# Reading a Nanobody's Interface with a Copper Transporter Protein

The surface we are looking at is a patch of strands and loops, with both oily and polar side chains, on a copper ABC transporter substrate-binding protein from Enterobacteriaceae. Our binder is a 120-residue nanobody. Every structure and binding effect here is computed, not measured.

Target sequence: MLKHISHGDMNAASDASVQQVIKGTGIVKDIDMNSKKITISHEAIPAVGWPAMTMRFTFVNADDAINALKTGNHVDFSFIQQGNISLLKSINVTQS

Starting nanobody: QVQLVESGGGLVQAGGSLRLSCAASGFISNIVMMGWYRQAPGKQRELVAAIYSDGITYYADFVEGRFTISRGNAKNTVYLQMNSLSVEDTAVYYCATIIRLDPWDNYMYWGQGTQVTVSS

Predicted structure:
Amino acid sequence: MLKHISHGDMNAASDASVQQVIKGTGIVKDIDMNSKKITISHEAIPAVGWPAMTMRFTFVNADDAINALKTGNHVDFSFIQQGNISLLKSINVTQS
Amino acid sequence: QVQLVESGGGLVQAGGSLRLSCAASGFISNIVMMGWYRQAPGKQRELVAAIYSDGITYYADFVEGRFTISRGNAKNTVYLQMNSLSVEDTAVYYCATIIRLDPWDNYMYWGQGTQVTVSS
């Protein structure tokens, strides 16, 4: 019988691009559930050449972490750069 | 909407030079930073050089003085002069910019990339 390539190998090729997960810290300035954007005033992120500034981050699903956010929260977060979008991968409220 | 168009990539022999150009167009009100990034296959994208609105420049350590970032008077144009190229510089080079739309919102835009291939 014909041997098959293991499942997953061909699917992994569609995800073969290396996406750097970038970490940052900051203060939540705005939460827009309609446009799925979290605005964060963040500290400098040297790994990507970003100064301290205010940026919009996109989330896909309003999970428990997103629904718990409040404007003014101090957060640790991570994101990837996907085209022109900074896509949020994680976000956690930290102590002020 | 902002669009970035890179040019100047190609094939070059080790020790050679290339000059990359990037032009930003669209609704550009206030550029915070323009920069060059690169990504080799199977590698993470990494910052190469940046120029900020105040004219300060930054270079990654691996540049080792070989590259120079500059802004043109052609409005919203940035260049990367790459000298003494080696095989390790082979990658797709991306232009990126951070644009401030108002005091609270900054957006990052990326070009589609230009291939640089350095042959030994």
């Amino acid at each position: 019988m014909l041997k098959h390539i293991s499942h997953g190998d061909m699917n992994a090729a569609s995800d073969a691009s290396v996406q750097q997960v970038i970490k940052g810290t900051g203060i939540v300035k705005d939460i827009d559930m309609n446009s799925k954007k979290i605005t964060i005033s963040h500290e400098a992120i040297p790994a990507v050449g970003w100064p301290a500034m205010t940026m919009r981050f996109t989330f896909v699903n309003a999970d428990d972490a997103i629904n718990a956010l409040k404007t003014g929260n101090h957060v640790d977060f991570s994101f990837i750069q996907q085209g022109n979008i900074s896509l949020l991968k994680s976000i956690n409220v930290t102590q002020s | 909407q902002v669009q970035l168009v890179e040019s100047g990539g190609g094939l070059v022999q080790a020790g050679g030079s290339l000059r990359l150009s990037c032009a930003a167009s669209g609704f550009i009100s206030n550029i915070v930073m323009m920069g060059w990034y690169r990504q080799a296959p199977g590698k993470q994208r990494e910052l190469v050089a940046a120029i900020y609105s105040d004219g300060i420049t930054y270079y990654a350590d691996f540049v080792e003085g070989r590259f120079t970032i500059s802004r043109g008077n052609a409005k919203n144009t940035v260049y990367l002069q790459m000298n003494s190229l080696s095989v390790e510089d082979t990658a797709v080079y991306y232009c990126a910019t951070i644009i401030r739309l108002d005091p609270w919102d900054n957006y990052m835009y990326w070009g589609q990339g230009t291939q640089v291939t350095v042959s030994s």

Residues are numbered sequentially along each chain, without an antibody numbering scheme.

## The CDR3 loop

We begin without a reliable binding pose, so binder Tyr109 has no known partners. Where does Tyr109→Phe stand relative to the starting design? About level in predicted binding. Removing the hydroxyl leaves the pose unresolved, and the start remains the running best.

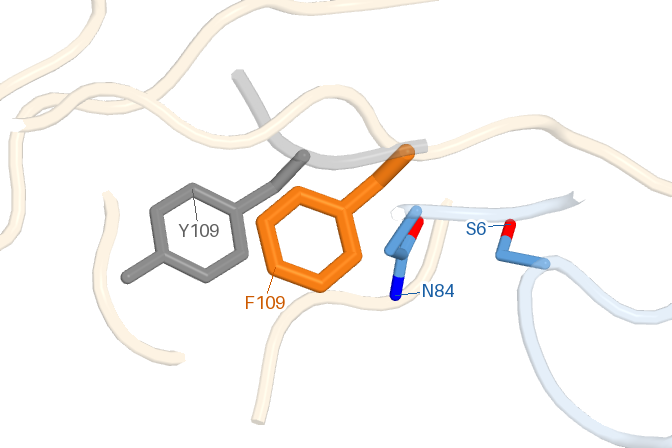
Tyr109→Phe, with the old side chain gray, the new one orange, and target Ser6 and Asn84 blue. Dashes in these pictures mark polar contacts in a single prediction; a bond that most other predictions lack is treated as absent in the text.

Binder Ile98 cannot be placed either. If Ile98→Val goes in, is the complex more or less stable? Less stable, by prediction, so isoleucine stays. Valine is one carbon smaller, but there are no dependable contacts to explain the loss.

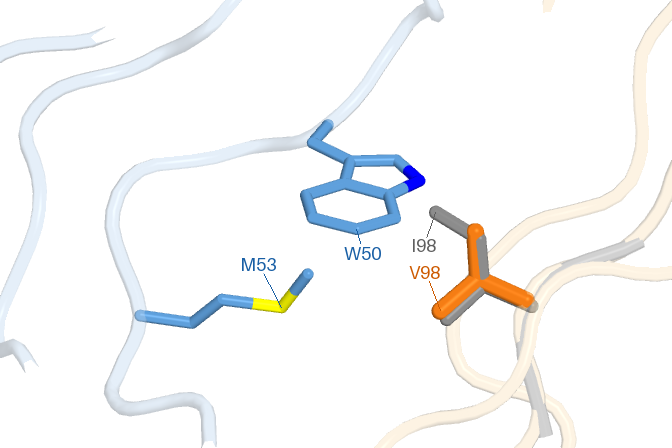
Ile98→Val near target Trp50 and Met53, with the old binder laid onto the new pose.

The partners of binder Tyr107 are equally uncertain. Would Tyr107→Glu bind more weakly or more strongly? More strongly, the prediction says, and we keep it. The glutamate only grazes target Met55, which hardly explains the gain, though its negative charge may suit nearby target Arg56.

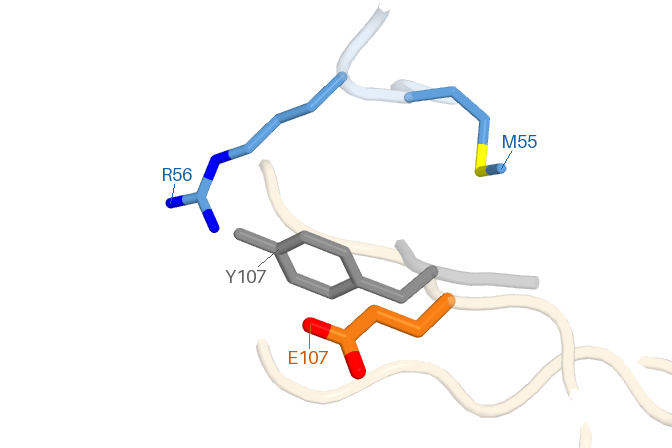
Tyr107→Glu with target Met55 and Arg56.

Binder Trp104 now rests against target Lys29 and Thr54. Does Trp104→Leu compromise recognition? No, predicted recognition improves, and leucine joins the running best. It brushes target Thr39 and Thr54; perhaps a smaller side chain fits these strands more easily than a broad double ring.

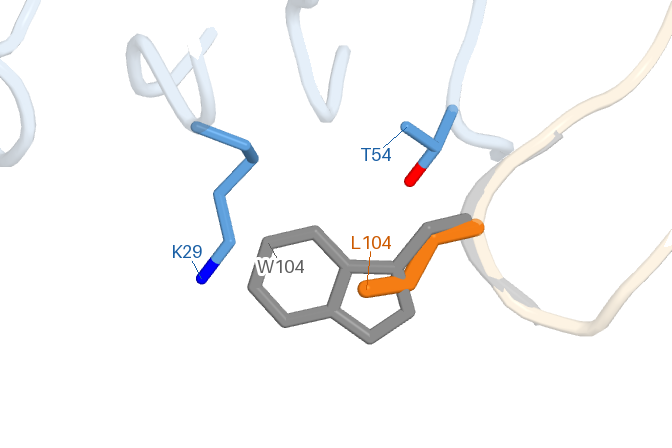
Trp104→Leu with target Lys29 and Thr54.

## The target's stretch from Trp50 to Arg56

Binder Ile98 lies against target Trp50 and Met53. Can you tell me where Ile98→Leu stands relative to the running best? Behind it in predicted binding. Leucine keeps both partners, but the pose shifts: binder Tyr52 settles against target Gly49, while binder Trp110 loses its backbone hydrogen bond to target Asn84. Moving the side chain's branch point seems to disturb the fit among these particular neighbours.

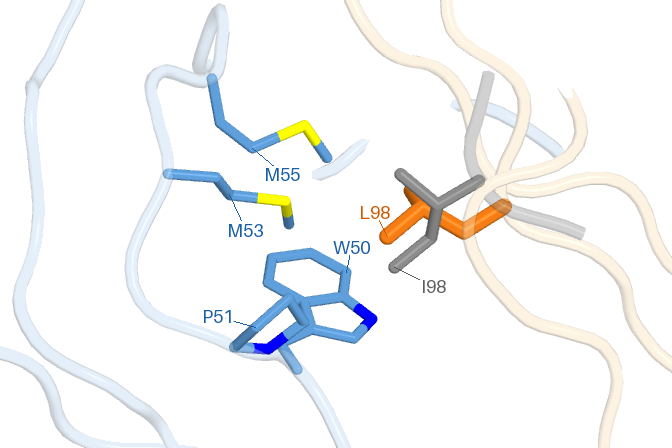
Ile98→Leu with target Trp50, Pro51, Met53 and Met55.

Binder Met108 also touches target Trp50. If Met108→Phe accompanies Ile98→Leu, what happens to the stability of the complex? It is predicted to fall sharply. Leu98 meets target Pro51 and Met53, Phe108 meets target Trp50 and Gln81, and the shifted binder again loses its Trp110 bond. The new side chains may compete for room, but we cannot blame phenylalanine alone.

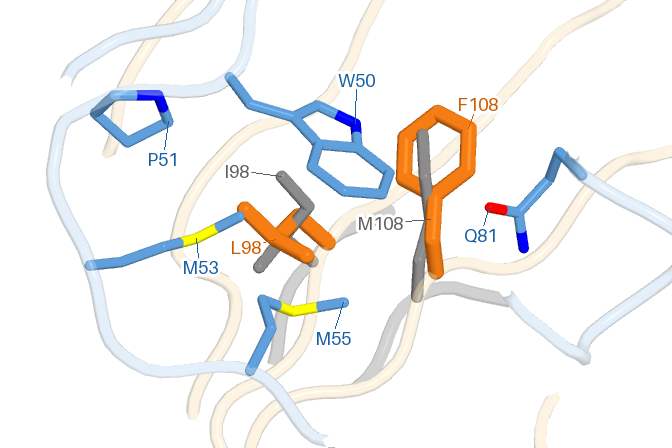
Met108→Phe and Ile98→Leu with target Trp50, Pro51, Met53 and Gln81.

In the running best, binder Glu107 now forms a salt bridge with target Arg56. Would Glu107→Gly bind more weakly or more strongly? Far more weakly, by prediction, with no reliable pose. Glycine removes the charge and loosens the backbone, so the bridge probably helps hold this particular arrangement.

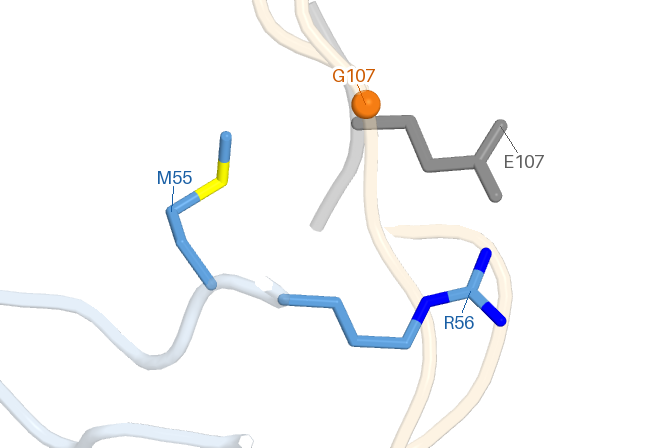
Glu107→Gly laid onto the earlier pose, with target Met55 and Arg56.

Binder Tyr52, in CDR2, hydrogen-bonds to the backbone of target Gly49. Binder Asn106 touches target Met53 and Met55 and bonds to target Thr54's backbone through both its backbone and side chain. Do Tyr52→Arg and Asn106→Ser, with Ile98→Ser at the Trp50 and Met53 patch, compromise recognition? Yes, severely, in the prediction. No dependable pose remains; losing oily packing and hydrogen bonds together could explain it, though each swap's share is unknown.

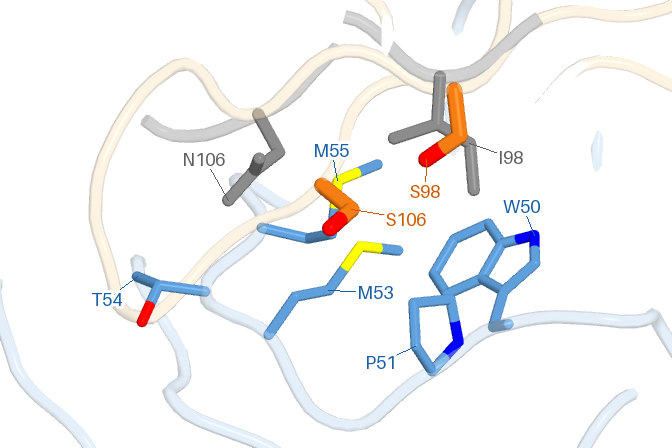
Asn106→Ser and Ile98→Ser laid onto the earlier pose, with target Trp50, Met53, Thr54 and Met55.

Now change only that asparagine. Where does Asn106→Tyr stand against the running best? Far behind in predicted binding. The ring covers target Met53, Thr54 and Met55, and binder Leu47 reaches target Val48, but both Thr54 bonds and the binder's Trp110 bond disappear. In this setting, extra packing apparently cannot repay those losses.

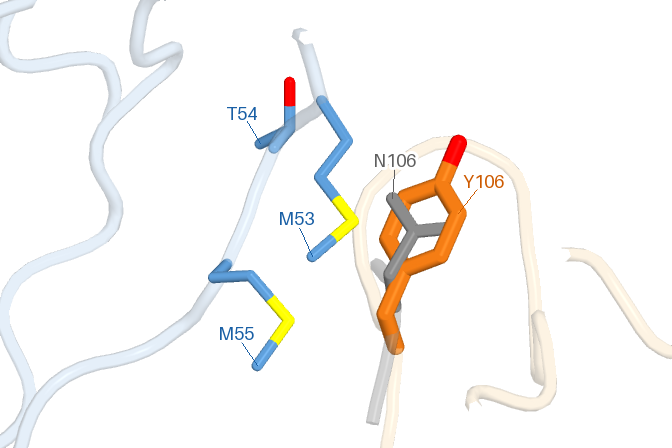
Asn106→Tyr with target Met53, Thr54 and Met55.

## Between target Trp50 and Asn84

Binder Tyr58, in CDR2, has no lasting contact, while Met108 leans on target Trp50 and Tyr109 on target Asn84. With Tyr58→Lys, Met108→Phe and Tyr109→Ser, is the complex more or less stable? More stable, as modelled, and all three are carried forward. Phe108 spans target Trp50 and Gln81, Ser109 hydrogen-bonds to target Asn84, and Lys58 finds no steady partner. Binder Leu47 gains target Val48, while the Trp110 bond goes. The new contacts plausibly outweigh that loss, but this round cannot divide the credit.

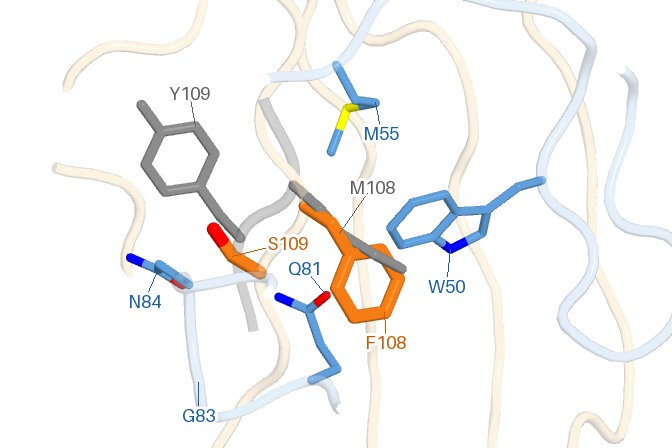
Met108→Phe and Tyr109→Ser with target Trp50, Gln81, Gly83 and Asn84.

Take away the ring spanning target Trp50 and Gln81: would Phe108→Met bind more weakly or more strongly? Weaker binding is predicted. Methionine keeps Trp50 but loses Gln81, although the binder's Trp110 bond returns. This isolates a benefit from phenylalanine, probably its broader, more rigid surface.

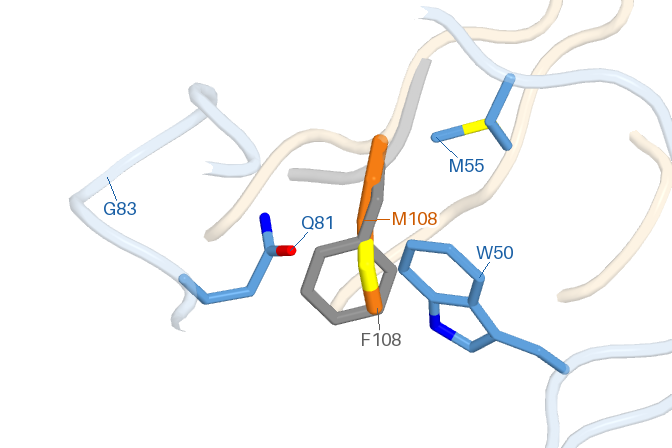
Phe108→Met with target Trp50, Met55, Gln81 and Gly83.

Binder Ile98 still sits on target Trp50 and Met53, Leu104 skims target Thr39 and Thr54, and Ser109 bonds to target Asn84. Do Ile98→Asn, Leu104→Ile and Ser109→Gly compromise recognition? Yes, predicted recognition suffers greatly, and the pose becomes uncertain. A polar amide on an oily patch is one suspect, and the missing serine hydroxyl another.

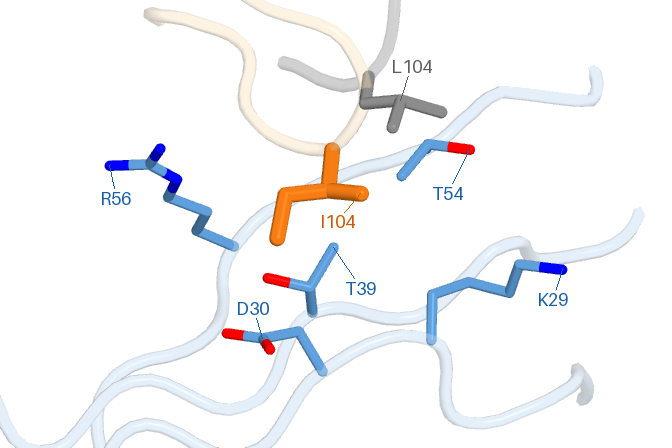
Leu104→Ile laid onto the earlier pose, with target Lys29, Thr39, Thr54 and Arg56.

Consider binder Ile98 and Ser109 again, along with the ring touching target Trp50 and Gln81. Where do Ile98→Leu, Phe108→Gly and Ser109→Thr leave us? Far behind the running best in predicted binding. The binder cannot be placed reliably. Losing the ring probably contributes, though the other swaps may too.

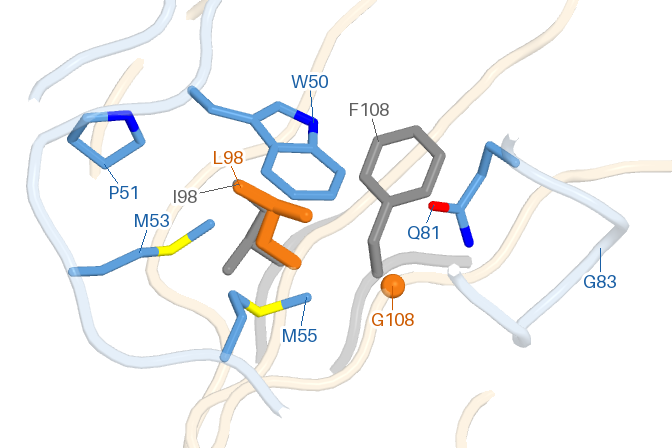
Ile98→Leu and Phe108→Gly laid onto the earlier pose, with target Trp50, Met53 and Gln81.

Suppose the ring stays, and Ile98→Leu comes with Ser109→Tyr, replacing the serine bonded to target Asn84. Is the complex more or less stable? Much less stable, by computation. Leu98 trades target Trp50 for Pro51 while keeping Met53, and Tyr109 merely grazes Asn84. A new hydrogen bond from binder Gln39 to target Ser17 apparently cannot compensate.

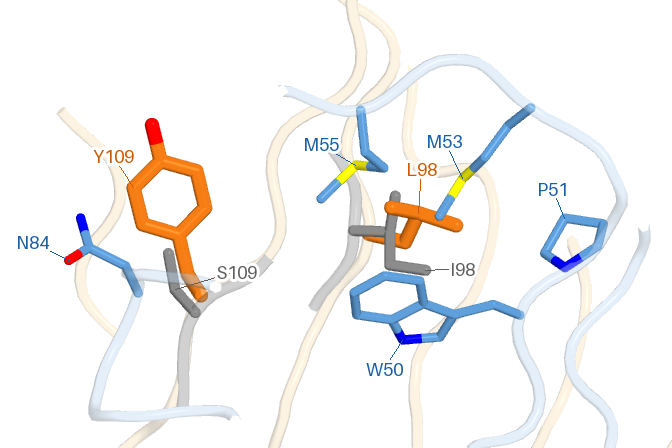
Ile98→Leu and Ser109→Tyr with target Trp50, Pro51, Met53 and Asn84.

## Around target Met53

Binder Ile98 and Asn106 both touch target Met53; the first also contacts target Trp50, and the second bonds to target Thr54. Would Ile98→Leu with Asn106→Tyr bind more weakly or more strongly? More strongly, the prediction says, and this becomes the running best.

The pose shifts, with Leu98 on target Trp50 and Met53, and Tyr106 on target Met53 and Met55. Binder Val32 gains target Pro51, and binder Leu47 and Tyr52 close against target Gly49. In exchange, binder Gln44 leaves target Val18, and binder Phe108 and Trp110 leave target Gln81. Each swap hurt alone in an earlier background, so the new fit may depend on their pairing, on the intervening swaps, or on both.

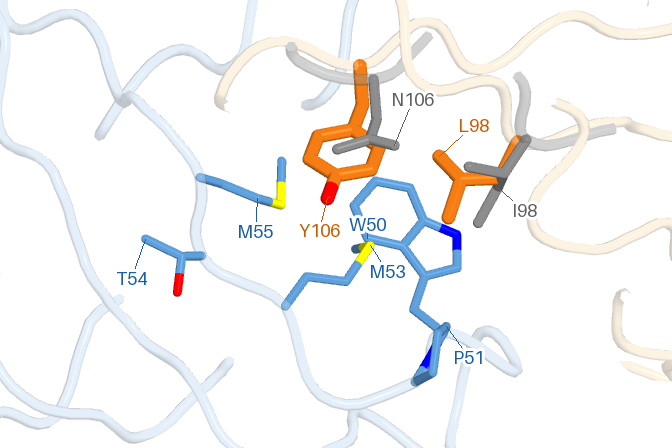
Asn106→Tyr and Ile98→Leu with target Trp50, Met53, Thr54 and Met55, the old binder laid onto the new pose.

## The target loop at Gly83 and Asn84

Binder Leu101 lightly touches target Asn84, and Ser109 now lacks a steady partner. Do Leu101→Ile and Ser109→Tyr compromise recognition? Yes, predicted recognition declines. Neither new residue holds a contact, although binder Phe108 regains target Gln81. The contacts offer little explanation.

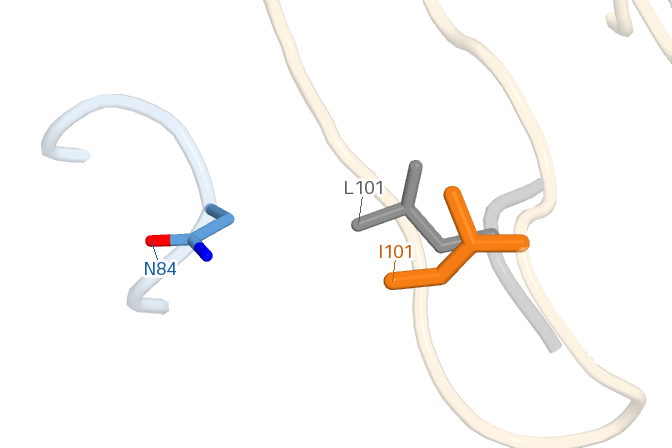
Leu101→Ile with target Asn84.

Binder Glu107 now lies against target Gly83 and Asn84. Where does Glu107→Gly stand this time? About level in predicted binding, so glutamate stays. Glycine skims target Gln81, Gly83 and Asn84. As the pose shifts, binder Leu101 meets target Asn84, binder Asp105 meets target Arg56, and binder Tyr106 gains a backbone hydrogen bond to target Gln81. Glutamate probably matters less once it no longer supplies the salt bridge.

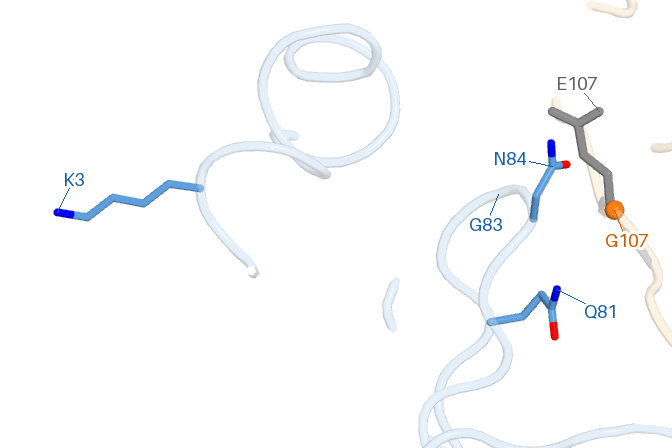
Glu107→Gly with target Lys3, Gln81, Gly83 and Asn84.

Return to the leucine brushing target Asn84. If Leu101→Ile goes in alone, is the complex more or less stable? About equally stable, as modelled, and leucine stays. Isoleucine sits more fully against Asn84, and the pose shifts, bringing the same binder Asp105 and Tyr106 contacts. This points to Ser109→Tyr, alone or in combination, as the earlier pair's liability.

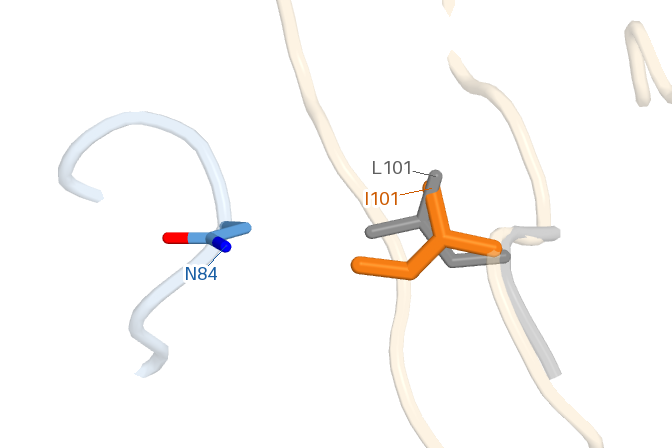
Leu101→Ile beside target Asn84.

Binder Ile28, in CDR1, has no lasting contact. If Ile28→Thr joins Leu101→Ile and Glu107→Gly, both beside target Asn84, is binding weaker or stronger? Probably neither; the prediction is roughly equal, and none is kept. Thr28 finds no steady partner, and the shifted pose repeats the contacts of the separate swaps, suggesting that these positions have some latitude.

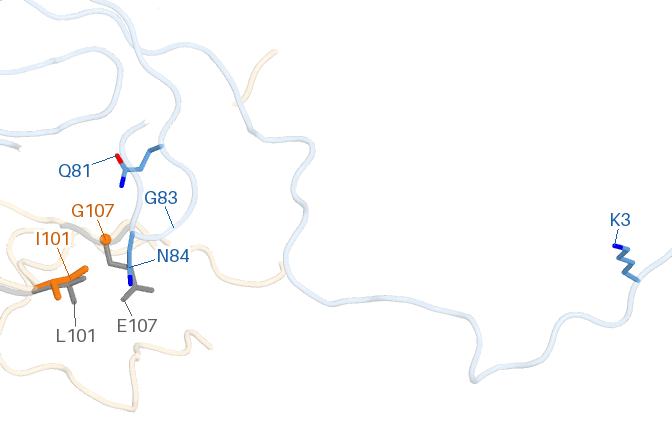
Glu107→Gly and Leu101→Ile with target Lys3, Gln81, Gly83 and Asn84.

## The whole interface

The overall best carries Tyr58→Lys, Ile98→Leu, Trp104→Leu, Asn106→Tyr, Tyr107→Glu, Met108→Phe and Tyr109→Ser. It has a confidently modelled interface and is predicted to bind far better than the start.

Final nanobody: QVQLVESGGGLVQAGGSLRLSCAASGFISNIVMMGWYRQAPGKQRELVAAIYSDGITKYADFVEGRFTISRGNAKNTVYLQMNSLSVEDTAVYYCATLIRLDPLDYEFSWGQGTQVTVSS

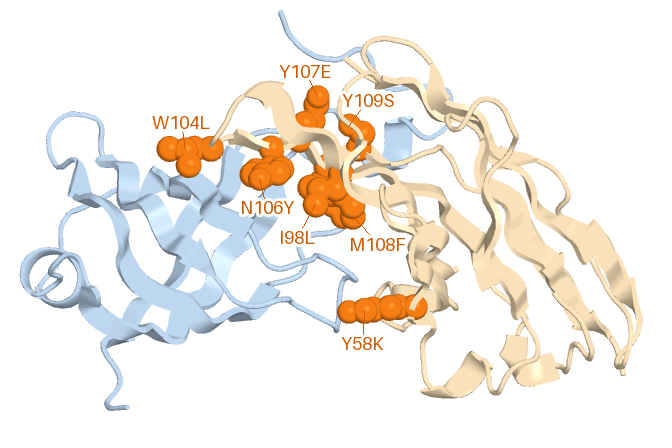
The final complex, with the target pale blue, the binder pale orange and side chains that differ from the start as orange spheres.

So what does this target want? The predictions favor hydrophobic cover for target Trp50, Met53 and Met55, supplied by a branched, oily residue at binder position 98, phenylalanine at 108 and tyrosine at 106. Partners matter: Ile98 suits hydrogen-bonding Asn106, whereas Leu98 and Tyr106 are favored only together among the variants tried.

Polar contacts border that core. Binder Asp105 forms a salt bridge with target Arg56, and binder Leu104, favored over tryptophan, pairs backbones with that arginine, as Phe108 does with target Gly83. Outside CDR3, binder Tyr37 and Tyr52 bond to the backbones of target Val48 and Gly49, while binder Val32, Arg45 and Leu47 add packing, although no round tests these five individually.

The predictions argue against small or polar residues at binder position 98, removing the ring at 108, restoring tyrosine at 109, and removing an acid while it bridges to target Arg56. Several of those warnings come from combined swaps, and each is best judged in the pose and among the neighbours where it arises.